The nanobody in this design covers a largely β-strand surface on a thioesterase domain-containing protein from Eurotiales fungi. A small nonpolar patch sits among threonines and charged side chains, with a helix at one edge and a glycine-rich loop at another. All structures and binding outcomes described here are computed, not measured.

Target sequence: MTPDETLAHVQTVSATQRANSPIYAHLLADVTITAATEGHLLATIRIAQPHINSKGGLHGTMSACLVDWAAGMVIATYGGSYTGVSTDLHVSYVASAREGETLEVTGRAMKVGGTMAYVSVEICKVVPDETGGGEKRVVVATGLHTKFVKQR

Starting nanobody: QVQLQESGGGLVQAGGSLRLSCAASGNISSRDYMGWYRQAPGKERELVASIFTEDMIIYADSVKGRFTISRDNAKNTVYLQMNSLKPEDTAVYYCAASPLHLLRGSPSNLDSIKYWGQGTQVTVSS

The two are predicted to dock like this:
């Protein structure tokens, strides 16, 4: 697939999964996939009211949802619609984030085989750089996700 | 605020090579989108090559194997090495940049691009 075909395909898989999953529909309604190539995904989402924990910060479950979702989309960059079933999901919560901040989600295939897929995900927030007047990235969470991808 | 300055354009014979440079000033990082676009007379501006993050590189099919995009993060500069040039490569070449969080949709969609350079002419004679 060309790069534009890969992006369009992954956007279609994502939209189909959102239509069929109330969790994804509620949490990922405003996600934007900005780039996708074989084994790589880049997406953004602005933190909004459904994403907030009881203390006003980004809910850890939202970070886990992004890792879960992003790994599926990385698998989809290889051309299929089936993104498998999760066997392991590990999330490290590194820093907080607030409503109105934008998250950058980067997914990268460690290995995508015929039976198993291993994906790493990094979630950053973009905040004003107080020293330079521009923007800087702060790691909010990292994830590792393993999926069984062989169709039965 | 990001400002982009292209250089390296010119006239070259078919089969020749050119190296374009785009120096970026302002708040752009090695993870942000940078790309090269071109616009031939009478045609729409189109993506040629792009780079995001440290290792996500995209080429248009028409330039694969002939053009190479690279980035020097210390100089905040992106390059386009153009080899085996053809008359069809004649165009104004534009540098483009966007912080990733401002990039909306595909880089092939020009409306998704935040910052543009002024362009540099590349002319390939037969």
């Amino acid at each position: 697939m060309t790069p534009d075909e890969t992006l369009a395909h992954v956007q279609t898989v994502s939209a189909t999964q959102r239509a069929n999953s109330p969790i994804y529909a509620h949490l990922l309604a405003d996600v934007t996939i900005t780039a996708a190539t074989e084994g790589h995904l880049l997406a953004t989402i602005r933190i909004a009211q459904p994403h907030i924990n009881s203390k006003g910060g980004l809910h850890g479950t939202m970070s886990a949802c992004l890792v879960d979702w992003a790994a599926g989309m990385v698998i989809a960059t290889y051309g299929g619609s089936y993104t498998g079933v999760s066997t392991d999901l590990h999330v490290s919560y590194v820093a907080s984030a607030r409503e109105g901040e934008t998250l950058e989600v980067t997914g990268r295939a460690m290995k995508v085989g015929g039976t198993m897929a291993y994906v790493s995900v990094e979630i950053c927030k973009v905040v004003p750089d107080e020293t330079g007047g521009g923007e800087k990235r702060v790691v909010v969470a990292t994830g590792l996700h393993t999926k069984f991808v062989k169709q039965r | 605020q990001v400002q982009l300055q292209e250089s390296g354009g010119g006239l070259v014979q078919a089969g020749g090579s050119l190296r374009l440079s785009c120096a970026a000033s302002g708040n752009i990082s090695s993870r942000d989108y940078m790309g090269w676009y071109r616009q031939a007379p009478g045609k729409e501006r189109e993506l040629v090559a792009s780079i995001f993050t440290e290792d996500m590189i995209i080429y248009a099919d028409s330039v694969k194997g002939r053009f190479t995009i690279s980035r020097d993060n210390a100089k905040n500069t992106v390059y386009l090495q153009m080899n085996s040039l053809k008359p069809e490569d004649t165009a104004v070449y534009y540098c483009a940049a966007s912080p990733l969080h401002l990039l909306r949709g595909s880089p092939s969609n020009l409306d998704s691009i935040k910052y543009w350079g002024q362009g540099t002419q590349v002319t390939v004679s037969s």

Residues are numbered sequentially along each chain, not by an antibody scheme. Each step mutates the nanobody and compares it with the reference, the best design so far. Mutations come in pairs, so neither partner can take sole credit or blame.

The first step is Ser29Gly + Phe52Lys. In CDR1, Ser29 hydrogen-bonds to the target's Arg137, while Phe52 in CDR2 rests on the target's Ala35 and Leu42. Should these mutations be made, predicted recognition will deteriorate sharply. No reliable binding mode emerges. Glycine has no hydroxyl to offer, and lysine probably pays a price for bringing charge onto a nonpolar patch.

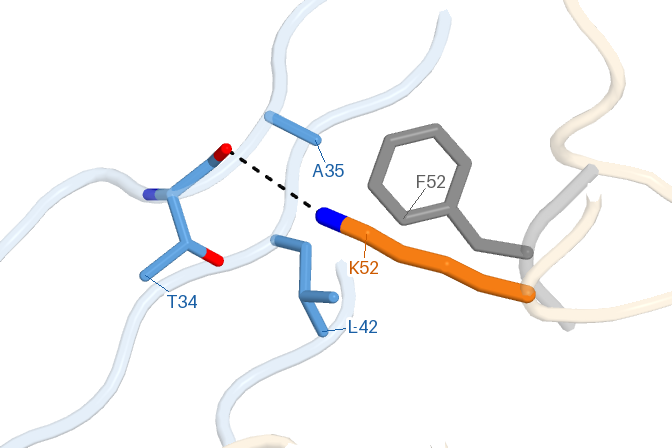
Phe52Lys beside the target's Thr34, Ala35 and Leu42, with the old side chain gray, the new one orange and target residues blue. Throughout, dashed lines are the polar contacts of just the one model drawn; the description keeps to bonds found in a majority of the models.

Next comes Arg31Leu + Ser106Asp. Arg31 in CDR1 forms a salt bridge with the target's Glu122, hydrogen-bonds to its Thr106 and lies against its Arg137 despite their like charges. Ser106 in CDR3 hydrogen-bonds to the target's Asp4. Once the pair is in place, the modelled interaction is severely undermined. The nanobody's position becomes uncertain. Leucine cannot form a salt bridge, and the new aspartate may repel Asp4.

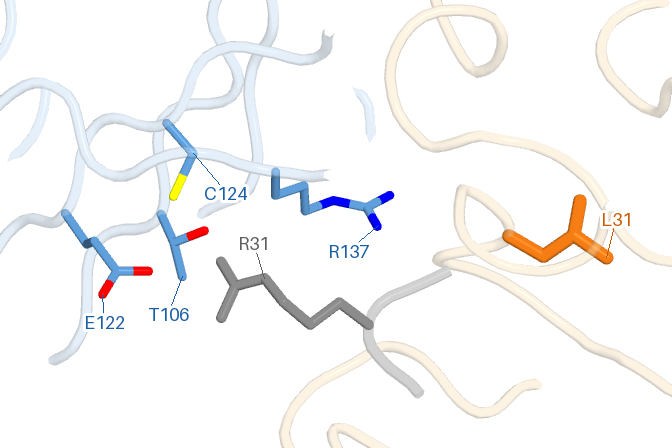
Arg31Leu laid onto the reference pose, near the target's Thr106, Glu122, Cys124 and Arg137.

In Asp32Thr + Leu100Met, Asp32 of CDR1 starts out paired with the target's Arg137 but close to the like charge of its Glu104. Leu100 of CDR3 leans on the target's Leu42 and Glu104. If we introduce both mutations, we see roughly steady predicted binding. Met100 keeps leucine's partners, and Thr32 makes no lasting contact. The nanobody's Arg31 gains a salt bridge to the target's Glu104, while its Ser29 and His101 lose hydrogen bonds. Gains and losses seem to cancel, and the reference stays.

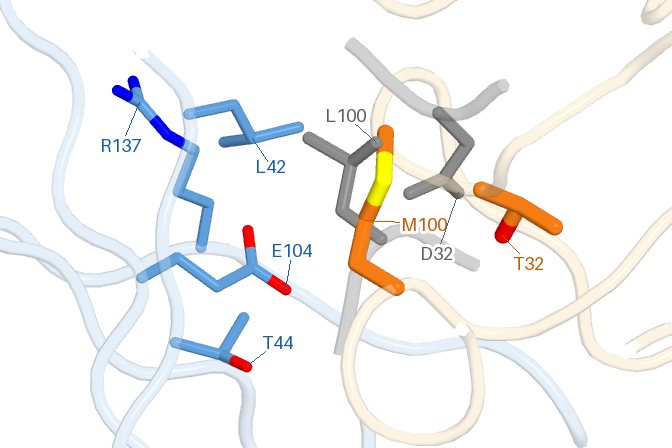
Leu100Met and Asp32Thr with the target's Leu42, Thr44, Glu104 and Arg137.

Leu103Val + Ser108Thr alters CDR3, where Leu103 grazes the target's Thr34 and Ser108 hydrogen-bonds to its Asp4. This variant is predicted to bind worse and is dropped. It yields no dependable pose. Both new residues branch close to the backbone, which might disturb the loop, but the contacts offer little explanation.

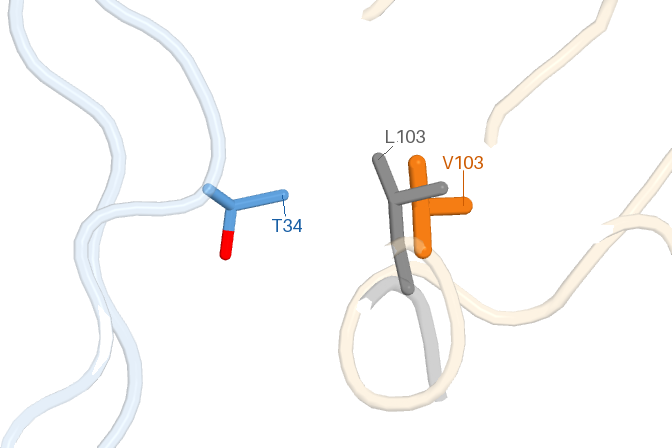
Leu103Val next to the target's Thr34.

Tyr59Phe + Leu103Arg changes two light contacts: Tyr59 in CDR2 brushes the target's Pro3, and Leu103 its Thr34. Should we make these changes, computed recognition will decline. The model cannot place this variant with confidence. Leucine may suit Thr34's methyl group better than a charged arginine does, though such faint contacts are thin evidence.

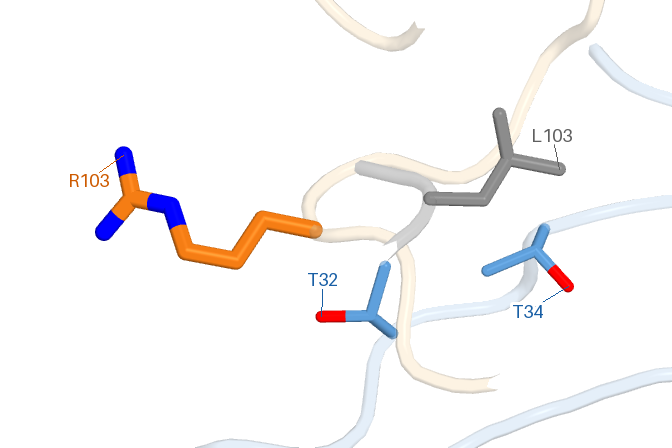
Leu103Arg laid onto the reference pose, near the target's Thr32 and Thr34.

Arg31Asn + Phe52Asp replaces both the arginine paired with the target's Glu122 and the ring covering its Ala35 and Leu42. Once this is done, the predicted interaction is greatly weakened. No convincing complex forms in the model. Asparagine lacks arginine's reach and charge, and aspartate is probably a poor cover for nonpolar surface.

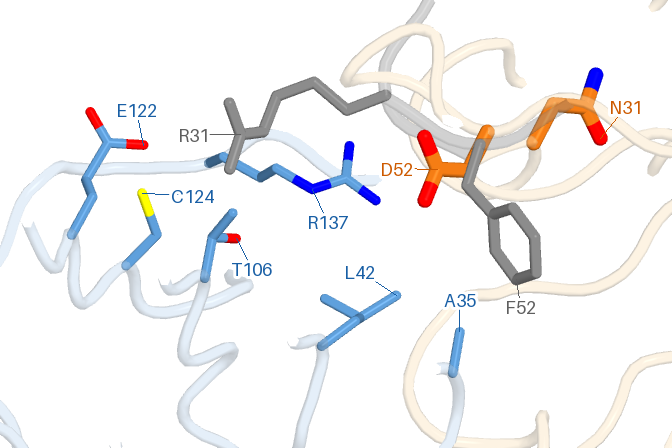
Arg31Asn and Phe52Asp laid onto the reference pose, with the target's Ala35, Leu42, Thr106, Glu122, Cys124 and Arg137.

Asp32Glu + Gly105Lys lengthens the acid paired with the target's Arg137 and adds a side chain where CDR3 skims the target's Thr32 and Thr34. If we introduce them, expected binding holds about level, and the reference is unchanged. Glu32 loses the salt bridge and sits near the target's like-charged Glu135, while Lys105 makes only glancing contacts. The nanobody's Arg31 again picks up the target's Glu104, perhaps offsetting that loss and the hydrogen bonds given up by the nanobody's Ser29 and His101.

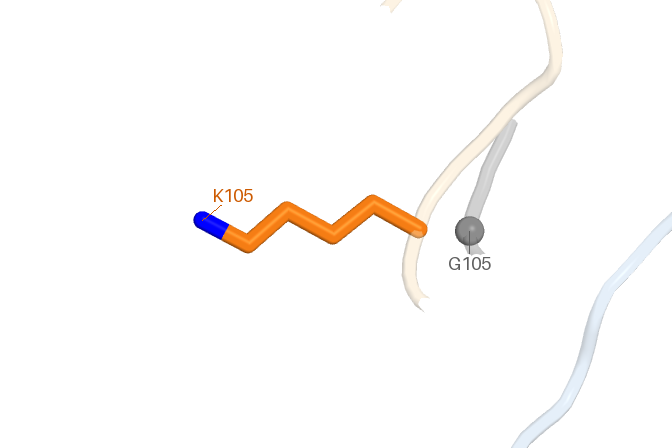
Gly105Lys, with no target residue close enough to be drawn.

Pro99Tyr + Leu100Val changes neighbours in CDR3. Pro99 only just reaches the target's Glu135, and Leu100 sits against its Leu42 and Glu104. This variant is predicted to bind better and becomes the reference. Tyr99 now lies against Glu135, and Val100 retains leucine's partners. The nanobody's Ser29 and Ser106 lose hydrogen bonds, but its Asp32 escapes the repulsion from the target's Glu104. That relief and the ring's broader contact plausibly outweigh the losses.

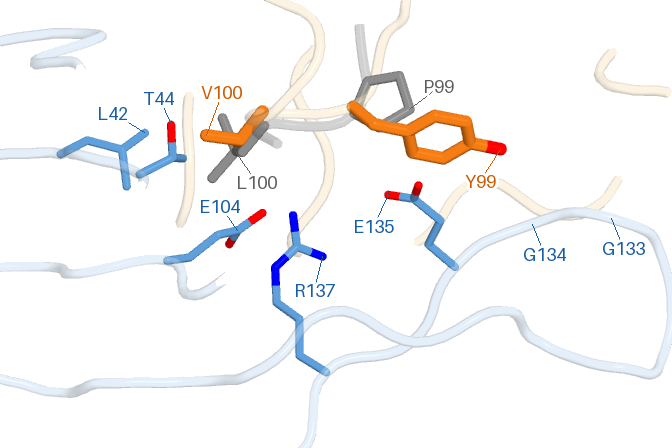
Leu100Val and Pro99Tyr among the target's Leu42, Thr44, Glu104, Gly133, Gly134, Glu135 and Arg137.

On this background we try Asp55Ser + Val100Tyr. Asp55 in CDR2, initially paired with the target's Arg108, now merely grazes its His40. Val100 contacts the target's Leu42 and Glu104. Should both be replaced, predicted recognition will fall steeply. The pose is left unresolved. Tyrosine may be too bulky for a site that accepts valine, leucine and methionine.

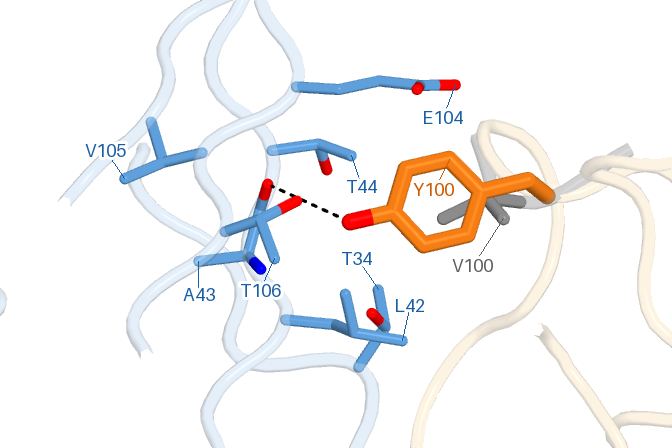
Val100Tyr with the target's Thr34, Leu42, Thr44, Glu104 and Thr106.

His101Lys + Gly105Met stays within CDR3. His101 nestles against the target's Thr102 and Glu135, hydrogen-bonding to the latter, while Gly105 skims the target's Leu7, Gln11 and Thr32 to Thr34. Once both are mutated, the computed interaction is much weaker. No trustworthy pose remains. Lysine could in principle pair with Glu135, so histidine's flat shape may matter more than charge, although methionine may share the blame.

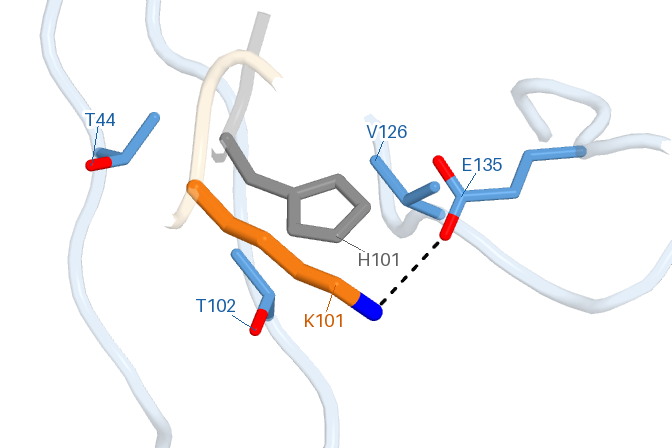
His101Lys beside the target's Thr44, Thr102, Val126 and Glu135.

Asp32Ala + Gly105Tyr removes the acid bridging to the target's Arg137 and puts a ring where glycine passes its Gln11, Thr32 and Ile33. If we introduce this pair, we see far looser predicted binding. The model settles on no clear arrangement. The lost salt bridge may contribute, though earlier variants managed without it, and the rigid ring may crowd the target.

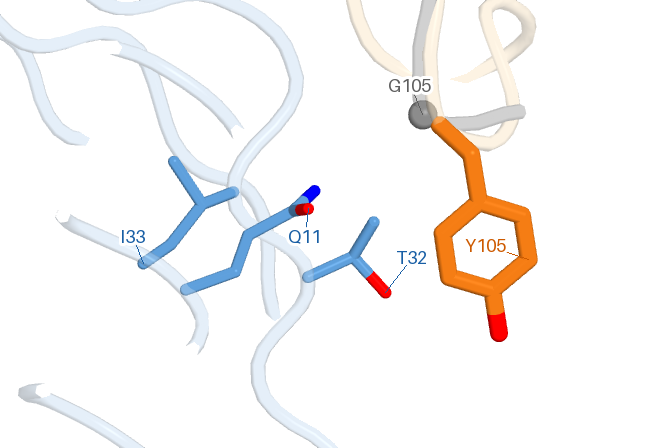
Gly105Tyr near the target's Gln11, Thr32 and Ile33.

In Arg31Lys + Leu103Asn, the outgoing arginine pairs with the target's Glu122 and lies along its Arg137, and the leucine now rests on its Thr34. This variant is expected to bind far worse and is discarded. Its placement is unreliable. Lysine keeps the charge but lacks the flat guanidinium group that can stack against another arginine, and asparagine gives up a nonpolar contact. Either could be responsible.

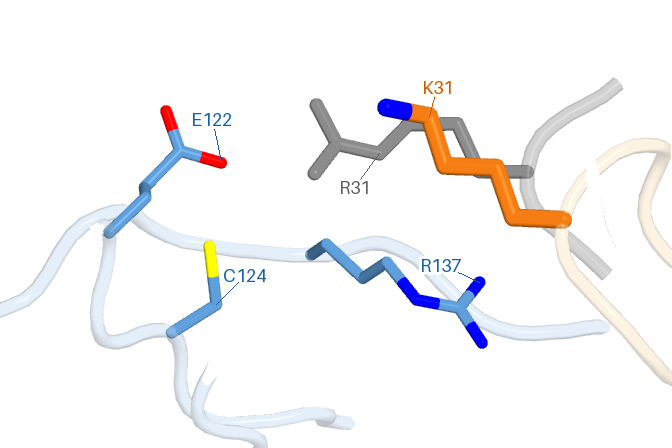
Arg31Lys with the target's Glu122, Cys124 and Arg137.

Val100Asp + His101Val changes the valine on the target's Leu42 and Glu104 and the histidine on its Thr102 and Glu135. Should these mutations be made, modelled recognition will deteriorate badly. There is no credible pose to inspect. Aspartate would probably face both a nonpolar side chain and a like charge, and valine cannot supply histidine's hydrogen bond.

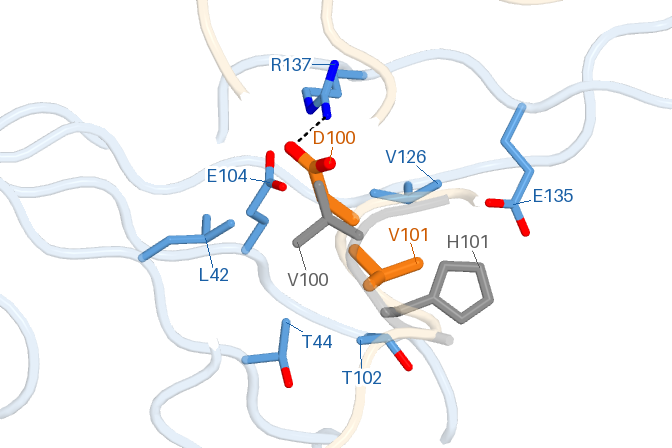
His101Val and Val100Asp with the target's Leu42, Thr44, Thr102, Glu104, Glu135 and Arg137.

Ile57Leu + Val100Pro pairs a CDR2 residue that grazes the target's Thr37 with the valine on its Leu42 and Glu104. Once they are made, the predicted interaction is strengthened, and both mutations enter the reference. Leu57 has no persistent contact, and Pro100 keeps valine's partners. On either side, Tyr99 gains the target's Gly134 and His101 gains its Thr44. Proline may stiffen CDR3 in a shape that seats these neighbours more fully.

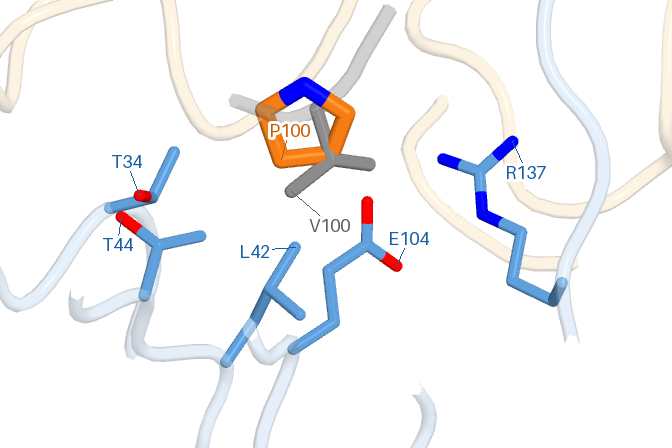
Val100Pro among the target's Thr34, Leu42, Thr44, Glu104 and Arg137.

Asp32Gly + Asp55Ala removes two acids. Asp32 pairs with the target's Arg137, whereas Asp55 no longer holds any steady contact. If we introduce both changes, computed binding is much looser. Ala55 settles against the target's His40, but Gly32 has no stable partner. The nanobody's Arg31 trades the target's Glu122 for Glu104 and loses a backbone hydrogen bond to its Arg137. CDR1 appears to shift, and its new contacts with the target's Glu135 and Lys136 seemingly fail to compensate.

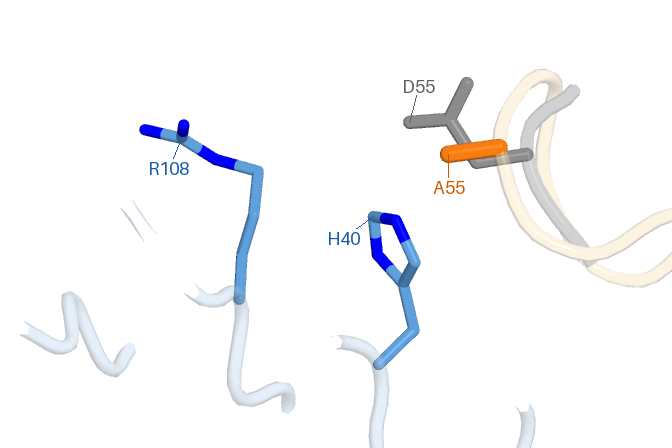
Asp55Ala near the target's His40 and Arg108.

Ile58Phe + His101Asn involves Ile58 of CDR2, which leans on the target's Pro3, and His101, which touches its Thr44 and Thr102 and hydrogen-bonds to its Glu135. This variant is predicted to bind far worse and is set aside. It cannot be positioned reliably. Asparagine can donate a hydrogen bond but covers less surface than histidine, and phenylalanine may fit poorly against Pro3.

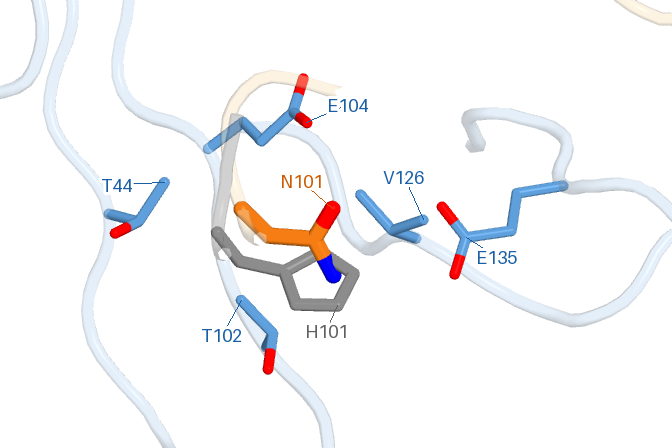
His101Asn with the target's Thr44, Thr102, Glu104, Val126 and Glu135.

In Asp55Asn + Gly105Glu, Asp55 has no steady partner, and Gly105 lightly touches the target's Leu7, Gln11 and Thr32 to Thr34. Should both be made, predicted recognition will improve, so this variant becomes the reference. Asn55 remains unengaged and Glu105 skims the same residues, but the backbone of the nanobody's Arg104 gains a hydrogen bond to the target's Thr34. Replacing the flexible glycine may steady this stretch, though the contacts do not explain why glutamate suits it when lysine, methionine and tyrosine variants brought no gain.

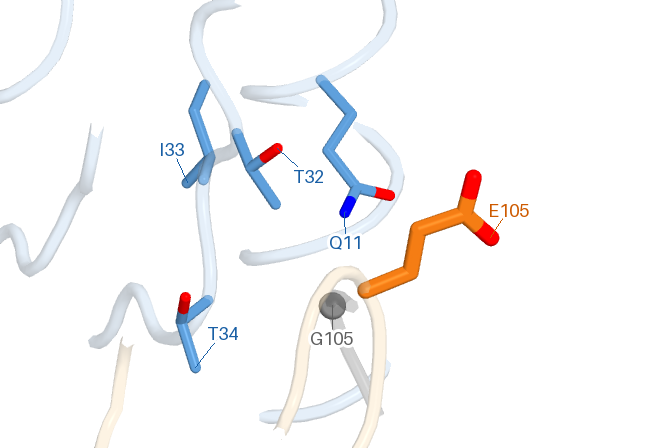
Gly105Glu beside the target's Gln11, Thr32, Ile33 and Thr34.

The best design overall carries Asp55Asn + Ile57Leu + Pro99Tyr + Leu100Pro + Gly105Glu. It is predicted to bind far better than the starting nanobody, with moderate confidence in the modelled interface.

Final nanobody: QVQLQESGGGLVQAGGSLRLSCAASGNISSRDYMGWYRQAPGKERELVASIFTENMLIYADSVKGRFTISRDNAKNTVYLQMNSLKPEDTAVYYCAASYPHLLRESPSNLDSIKYWGQGTQVTVSS

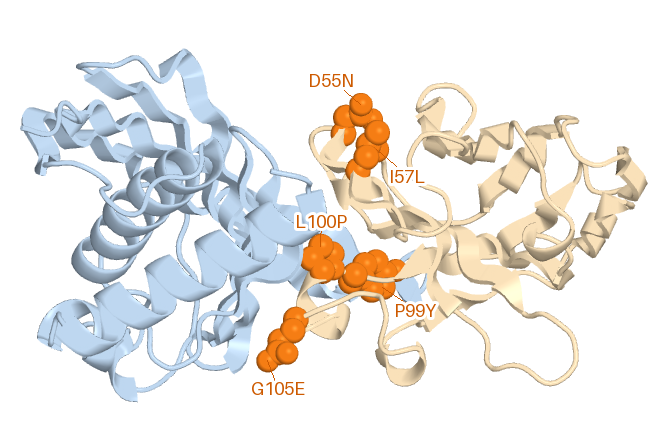
The whole final complex, with the target pale blue, the nanobody pale orange and side chains that differ from the start as orange spheres.

The predictions favor nonpolar cover for the target's Ala35 and Leu42, supplied by the nanobody's Phe52 and Met56, with Leu103 on the target's Thr34. In CDR3, they favor tyrosine at 99 against the target's Gly134 and Glu135, a compact nonpolar residue such as proline at 100, and histidine at 101 bonded to Glu135. In CDR1, they favor arginine at 31 paired with the target's Glu122 and, less strictly, aspartate at 32 paired with its Arg137. At the margins, Asn55 and Glu105 are favored together.

They disfavor charge at nanobody position 52, an aromatic ring or acid at 100, alanine or glycine at 32, methionine or tyrosine at 105, and every tested replacement of Arg31, His101 and Leu103. Because each mutation had a partner, these remain inferences about what this target wants.